Student: The site on this bacterial YlxP-like protein is mostly beta strands, with hydrophobic side chains lying near several charged ones. How does a nanobody cover the greasy surface while accommodating the polar groups?

The target sequence is: MVLGVLTVEYRLHGNDSLKGKRRIANSLKQKVRNTFNVAIAEVETEDSLTMLRLAVVSVSNSHQHLQSRLDKCLAMMEAVCPEEMVYSDIEIFAAD

The starting nanobody, numbered sequentially rather than by an antibody scheme, is: EVQLVESGGRLVRTGGSLRLSCAASGRTSSIRAYGWFRQAPGKEREVVAAILVRVGLAWHADFVKGRFTISRDNAKNTVYLQMNSLKPEDTAVYYCAAGVKVGGIYQFAYWGQGTQVTVSS

Backbone model:
Amino acid sequence: MVLGVLTVEYRLHGNDSLKGKRRIANSLKQKVRNTFNVAIAEVETEDSLTMLRLAVVSVSNSHQHLQSRLDKCLAMMEAVCPEEMVYSDIEIFAAD
Amino acid sequence: EVQLVESGGRLVRTGGSLRLSCAASGRTSSIRAYGWFRQAPGKEREVVAAILVRVGLAWHADFVKGRFTISRDNAKNTVYLQMNSLKPEDTAVYYCAAGVKVGGIYQFAYWGQGTQVTVSS
Repeated sequence: MVLGVLTVEYRLHGNDSLKGKRRIANSLKQKVRNTFNVAIAEVETEDSLTMLRLAVVSVSNSHQHLQSRLDKCLAMMEAVCPEEMVYSDIEIFAAD
Repeated sequence: EVQLVESGGRLVRTGGSLRLSCAASGRTSSIRAYGWFRQAPGKEREVVAAILVRVGLAWHADFVKGRFTISRDNAKNTVYLQMNSLKPEDTAVYYCAAGVKVGGIYQFAYWGQGTQVTVSS
């Protein structure tokens, strides 16, 4: 049993409003939720107009399947969002 | 070292609600995630829900989605599992666990002794 955390951060070039940021964030979150069995939320950048940090969490019985799911999730997020991804990281917790 | 103590497990009827608590003490600043797990007799232990400490993001297993909610009170180092619309198949021993980084590896290294939840027809 493993728990995995994918963290990504985007720079939002030219964004100057919370409404604009929310539109970008909500679209991306919906695409991720519709494609993968994961939870996703903005973390640590709620007060920024120009940065969007997202955390993705999932669980599997298989380390290999979880690693693959999060790798695919990262690849999709990079492909569908035109904003610059400046950071990404995957952490996996074993539960035995 | 971290100590976890669960409480709140009891007998409830189908459709009822119950709130489990998990109090953490010791080196709680090292904890990166909390999880609720359960094990019914003759079955493998399964994860019910998890929550990340720093960012508060929660995950719930599909079999409890919409019925159970993990939450955390940062000030009290306490993690909760709110259990609604309980079914007989929710009968199990429920365990709280804490995830830490040990030797470069993240793992759920600390476990409570468990609290029994029994859901009657």

Tutor: The structures and outcomes here are computed predictions, and real binding may differ. Initially, the binder's CDR2 loop sets Leu52, Leu57 and Trp59 around target Val57. In CDR3, Tyr106 and Phe108 contact target Phe93, and both form backbone hydrogen bonds with target Ala94.

Student: What does Ala50→Val + Val55→Lys do in the binder's CDR2?

Tutor: It scores below the starting design, which remains the parent sequence. Ala50 originally grazes target Leu3, while Val55 rests against target Val43 and Glu44. The variant cannot be placed reliably, so its contacts offer no explanation.

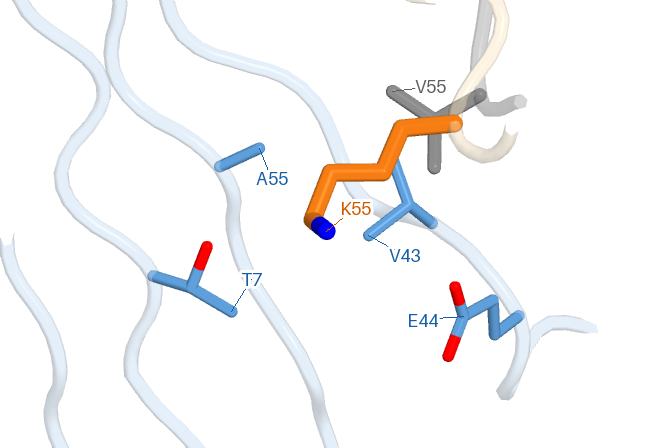
Val55→Lys is shown with the old side chain gray, the new one orange, and target Thr7, Val43, Glu44 and Ala55 blue. The close-ups each come from a single predicted structure, whose polar contacts are dashed; the text follows the consensus of the predictions, so the two can differ.

Student: And Tyr106→Arg + Phe108→Tyr in CDR3?

Tutor: That pair is predicted to be damaging. In the parent sequence, Tyr106 hydrogen-bonds to target Glu91, and Phe108 lies against target Leu3, Phe93 and Ala95. Arginine could in principle pair with glutamate, but no dependable pose emerges, and neither mutation can be blamed alone.

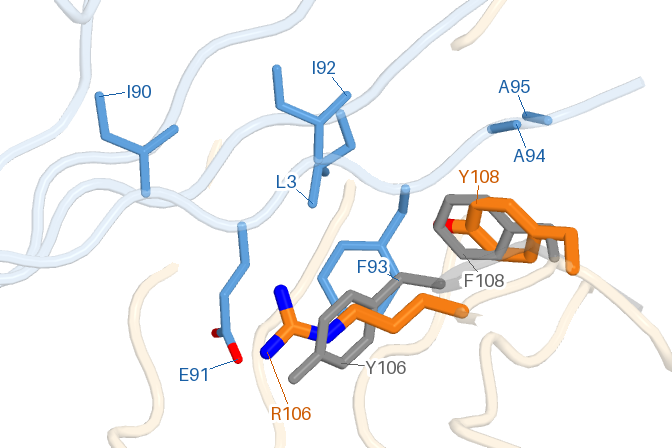
Tyr106→Arg + Phe108→Tyr is laid onto the earlier pose beside target Leu3, Glu91 and Phe93.

Student: What about Ala33→Val in CDR1?

Tutor: This design scores far above the parent sequence and replaces it. Alanine has no steady contact, whereas valine reaches target Leu3 and Phe93, probably filling a hydrophobic gap with its extra methyl groups. Elsewhere, binder Trp111 gains contact with target Ala95, while packing on target Val56 and Ala94 loosens.

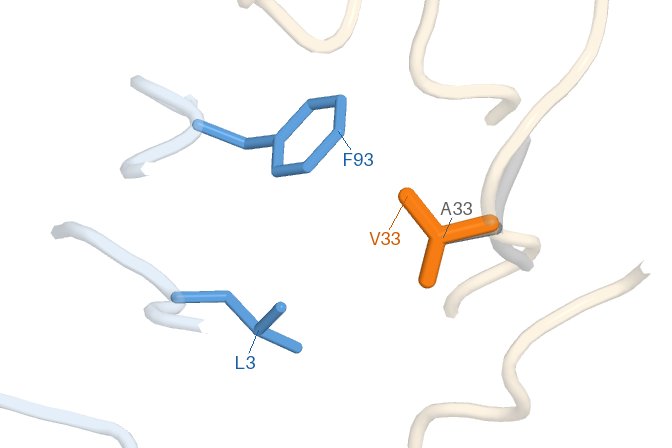
Ala33→Val appears with target Leu3 and Phe93.

Student: How does Phe108→Ser fare?

Tutor: It is predicted to be tolerated, scoring about level, and is not kept. The ring's packing gives way to faint contact with target Phe93 and Ala94. The binder also shifts, losing contacts with target Ala95 but gaining others with target Ala41, Ser60 and Asn61, which may compensate.

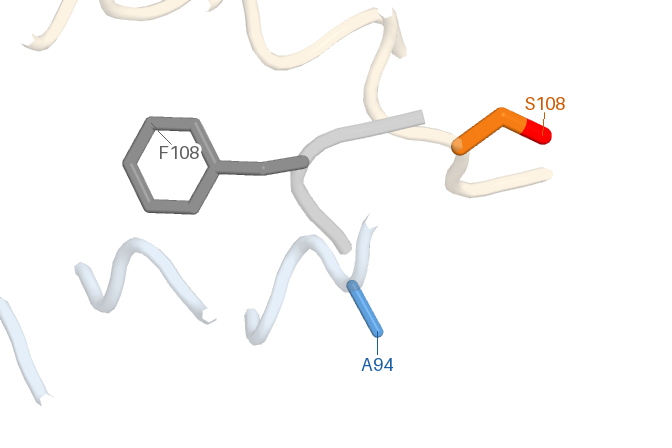
Phe108→Ser is shown near target Ala94, with the old binder laid onto the new pose.

Student: What follows from Arg32→Lys + Gly99→Ala?

Tutor: Together they are predicted to destabilize the complex greatly. In CDR1, Lys32 still touches target Phe93 but lacks arginine's salt bridge to target Glu91. In CDR3, Ala99 packs against that same ring, which glycine only brushes, yet binder Val33 and Phe108 both lose target Leu3. Either loss could matter, and this design cannot separate the mutations.

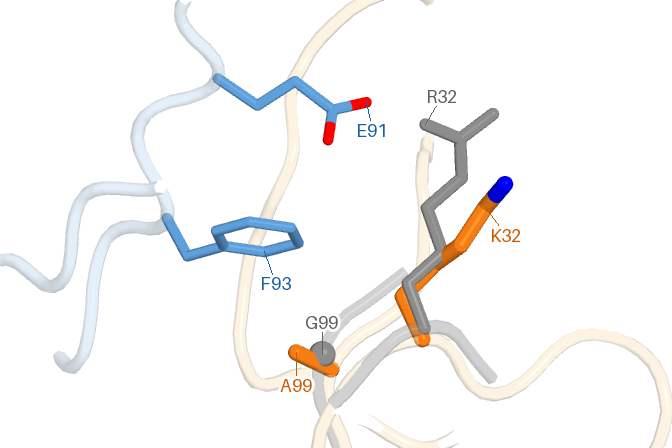
Arg32→Lys + Gly99→Ala appears beside target Glu91 and Phe93.

Student: And Val33→Thr?

Tutor: Threonine scores below valine. It keeps contact with target Phe93 but loses target Leu3. The side chains are similar in shape, so a hydroxyl in place of a methyl probably suits this nonpolar spot less well.

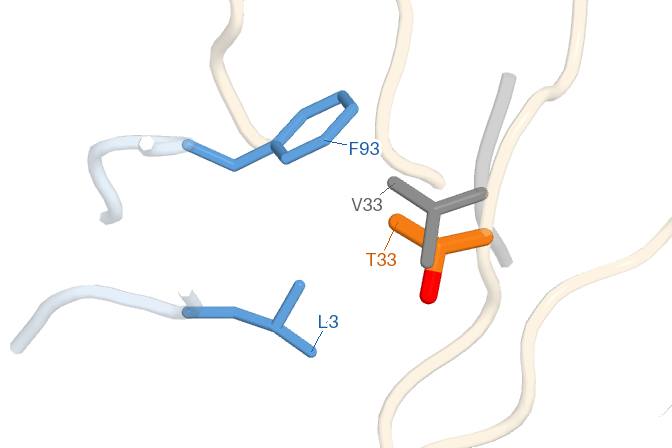
Val33→Thr is drawn with target Leu3 and Phe93.

Student: What about Val33→Trp + Phe108→Trp?

Tutor: The design falls far below the parent sequence. Both original residues share target Leu3 and Phe93, and two bulky indoles may crowd that space. Without a trustworthy pose, this remains an inference.

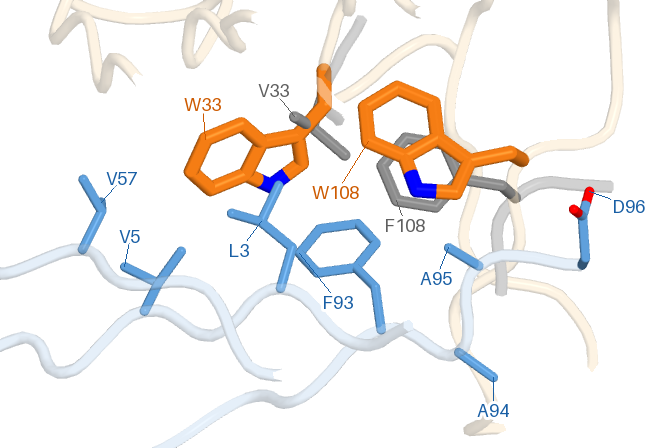
Val33→Trp + Phe108→Trp is shown with target Leu3, Val5, Val57 and Phe93.

Student: How about Gly56→Asp + Gln107→Glu?

Tutor: These are predicted to be strongly damaging. Binder position 56, in CDR2, has no steady contact before or after, and position 107 still only skims target Phe93 and Ala94. Binder Arg45 even gains a salt bridge to target Asp96, so the contacts do not explain the drop.

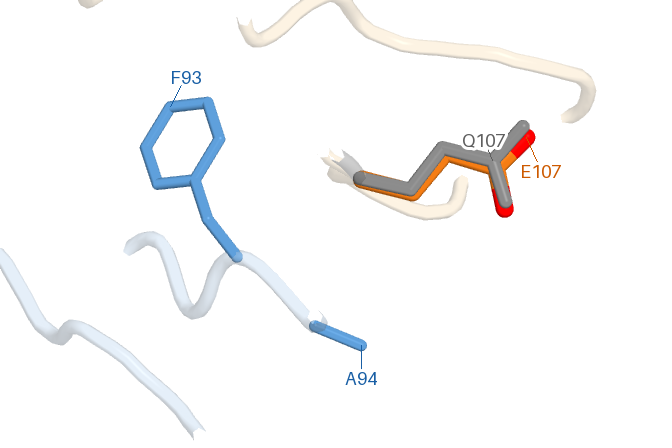
Gln107→Glu appears beside target Phe93 and Ala94.

Student: What does Tyr106→Ile + Phe108→Met do?

Tutor: It scores far below the parent sequence. Two aromatic rings that meet target Phe93 are removed, along with the hydroxyl available to target Glu91. The new placement is uncertain, but hydrophobicity alone seems insufficient for this pair.

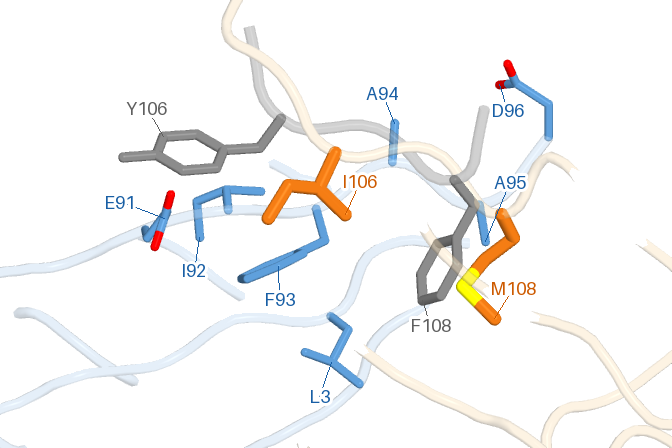
Tyr106→Ile + Phe108→Met is drawn with target Leu3, Glu91, Phe93 and Ala95.

Student: And Lys101→Ile + Tyr106→His?

Tutor: This combination is predicted to be advantageous and becomes the parent sequence. In CDR3, Lys101 has no stable contact, while isoleucine lightly touches target Glu91 and Phe93. Histidine, another polar aromatic, preserves tyrosine's hydrogen bonds to target Glu91 and Ala94 and adds contact with target Ile92. Either mutation, or both, could supply the gain.

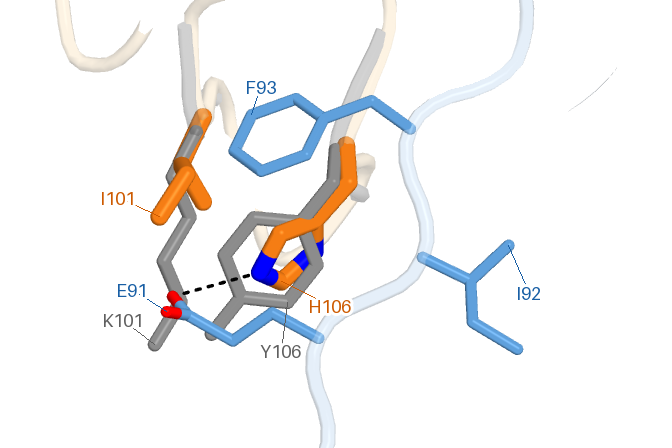
Lys101→Ile + Tyr106→His appears with target Glu91, Ile92 and Phe93.

Student: What happens with Gln107→Ser?

Tutor: The prediction is essentially unchanged, so glutamine stays. Both residues merely graze target Phe93 and Ala94, suggesting that little packing depends on this side chain's length.

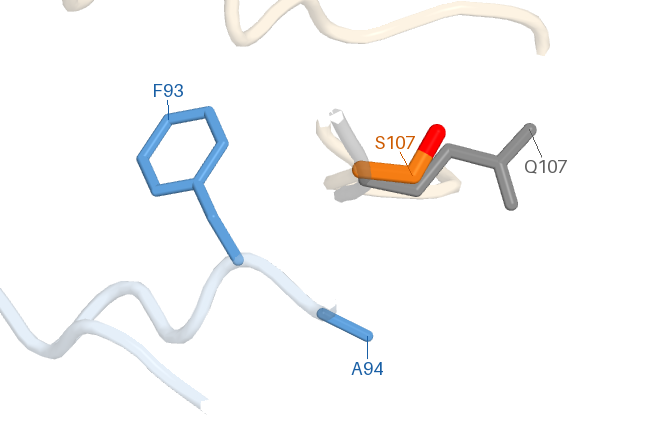
Gln107→Ser is shown beside target Phe93 and Ala94.

Student: How does Val55→Leu + Leu57→Val compare?

Tutor: It scores below the parent sequence. Binder position 55 keeps its contacts with target Val43 and Glu44. Binder Leu57, however, spans target Ala39, Ile40, Ala55 and Val57, and its shorter replacement retains only the last. Lost reach is a plausible cause, though the mutations are not separated.

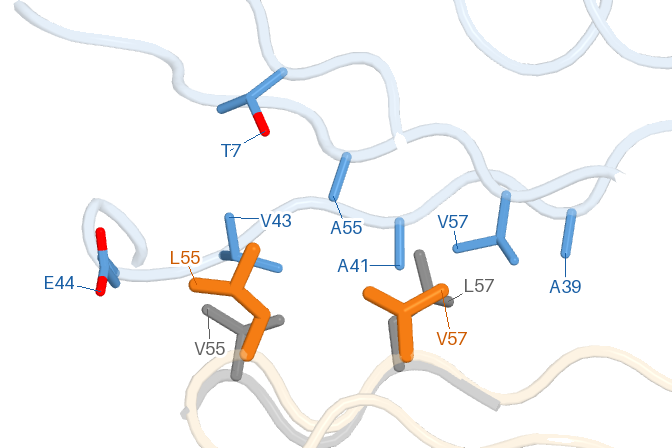
Val55→Leu + Leu57→Val is drawn with target Ala39, Val43, Glu44, Ala55 and Val57.

Student: And Gly99→Lys?

Tutor: Lysine is predicted to be severely damaging. Glycine sits just within reach of target Phe93, where a long, charged side chain may fit poorly. The variant has no reliable pose to confirm this.

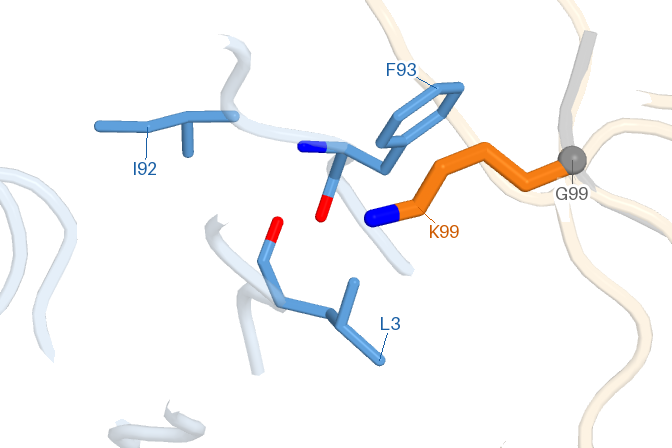
Gly99→Lys is laid onto the earlier pose near target Leu3, Ile92 and Phe93.

Student: What about Arg54→Lys + Gly99→Asp?

Tutor: A large destabilization is predicted. In the parent sequence, Arg54 of CDR2 forms a salt bridge with target Glu44, but the variant's contacts cannot be assigned. Charge beside target Phe93 may again be costly, although replacing the arginine could contribute.

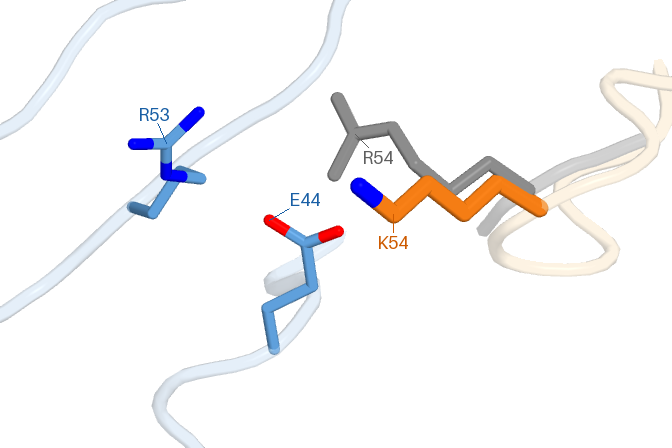
Arg54→Lys is laid onto the earlier pose beside target Glu44 and Arg53.

Student: How does Gly99→Ala + Gln107→Ser fare?

Tutor: It scores above the parent sequence, and both mutations carry forward. Alanine turns a glancing contact with target Phe93 into packing, while position 107 remains peripheral. Binder Phe108 gains target Met1, though binder Val47 and His106 lose target Val59 and Ile92, respectively.

Serine alone makes little difference on this same parent sequence, so alanine's small, nonpolar methyl probably supplies the benefit. Its poor showing alongside Arg32→Lys may reflect that lysine or the different background.

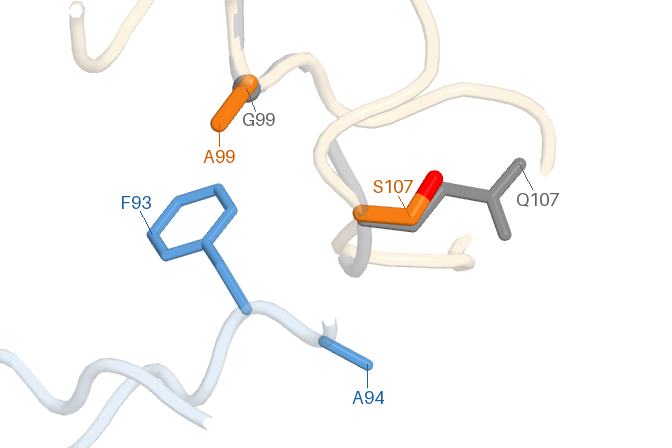
Gly99→Ala + Gln107→Ser appears with target Phe93 and Ala94.

Student: And Leu57→Thr + Trp59→Pro?

Tutor: That design scores far below the parent sequence. Binder Leu57 and Trp59 both cover target Ala39 and Val57. Threonine instead just brushes target Glu42 and Glu46, and proline meets target Ala41, Val43 and Ala55. Binder Val33 also loses target Leu3, suggesting that the disturbance spreads beyond CDR2.

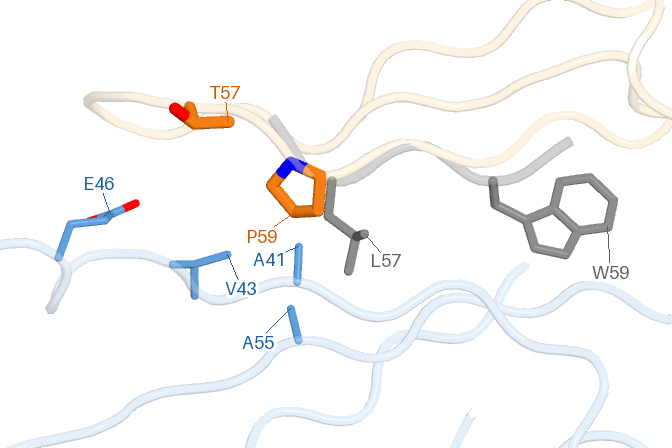
Leu57→Thr + Trp59→Pro is shown with target Ala41, Val43, Glu46 and Ala55, the old binder laid onto the new pose.

Student: Which design comes out best overall?

Tutor: The one carrying Ala33→Val + Gly99→Ala + Lys101→Ile + Tyr106→His + Gln107→Ser. It scores far above the start, with a confidently predicted interface.

Its sequence is: EVQLVESGGRLVRTGGSLRLSCAASGRTSSIRVYGWFRQAPGKEREVVAAILVRVGLAWHADFVKGRFTISRDNAKNTVYLQMNSLKPEDTAVYYCAAAVIVGGIHSFAYWGQGTQVTVSS

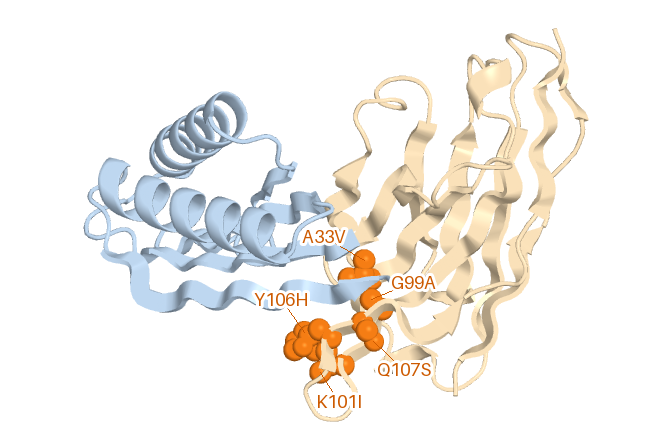
The final complex shows the target in pale blue, the binder in pale orange, and the changed side chains as orange spheres.

Student: So what does this target want from a binder?

Tutor: The predictions favor compact hydrophobic packing around target Leu3 and Phe93. Binder Val33 reaches both, while Ala99 and Ile101 meet the ring. Binder position 106 suits a polar aromatic that can hydrogen-bond to target Glu91, and its backbone joins that of Phe108 in pairing with target Ala94. Phe108 packs broadly, although serine is tolerated there with a shifted pose.

In CDR2, the favored designs keep large hydrophobic residues at binder positions 57 and 59, over target Ala39 and Val57, and Arg54 beside target Glu44. The predictions argue against threonine at binder position 33 and lysine at 99. With less certainty, because the mutations come in pairs, they also discourage tryptophans at 33 and 108, acids at 56, 99 and 107, lysine at 32, removing both rings at 106 and 108, and shrinking the hydrophobic side chains at 57 and 59.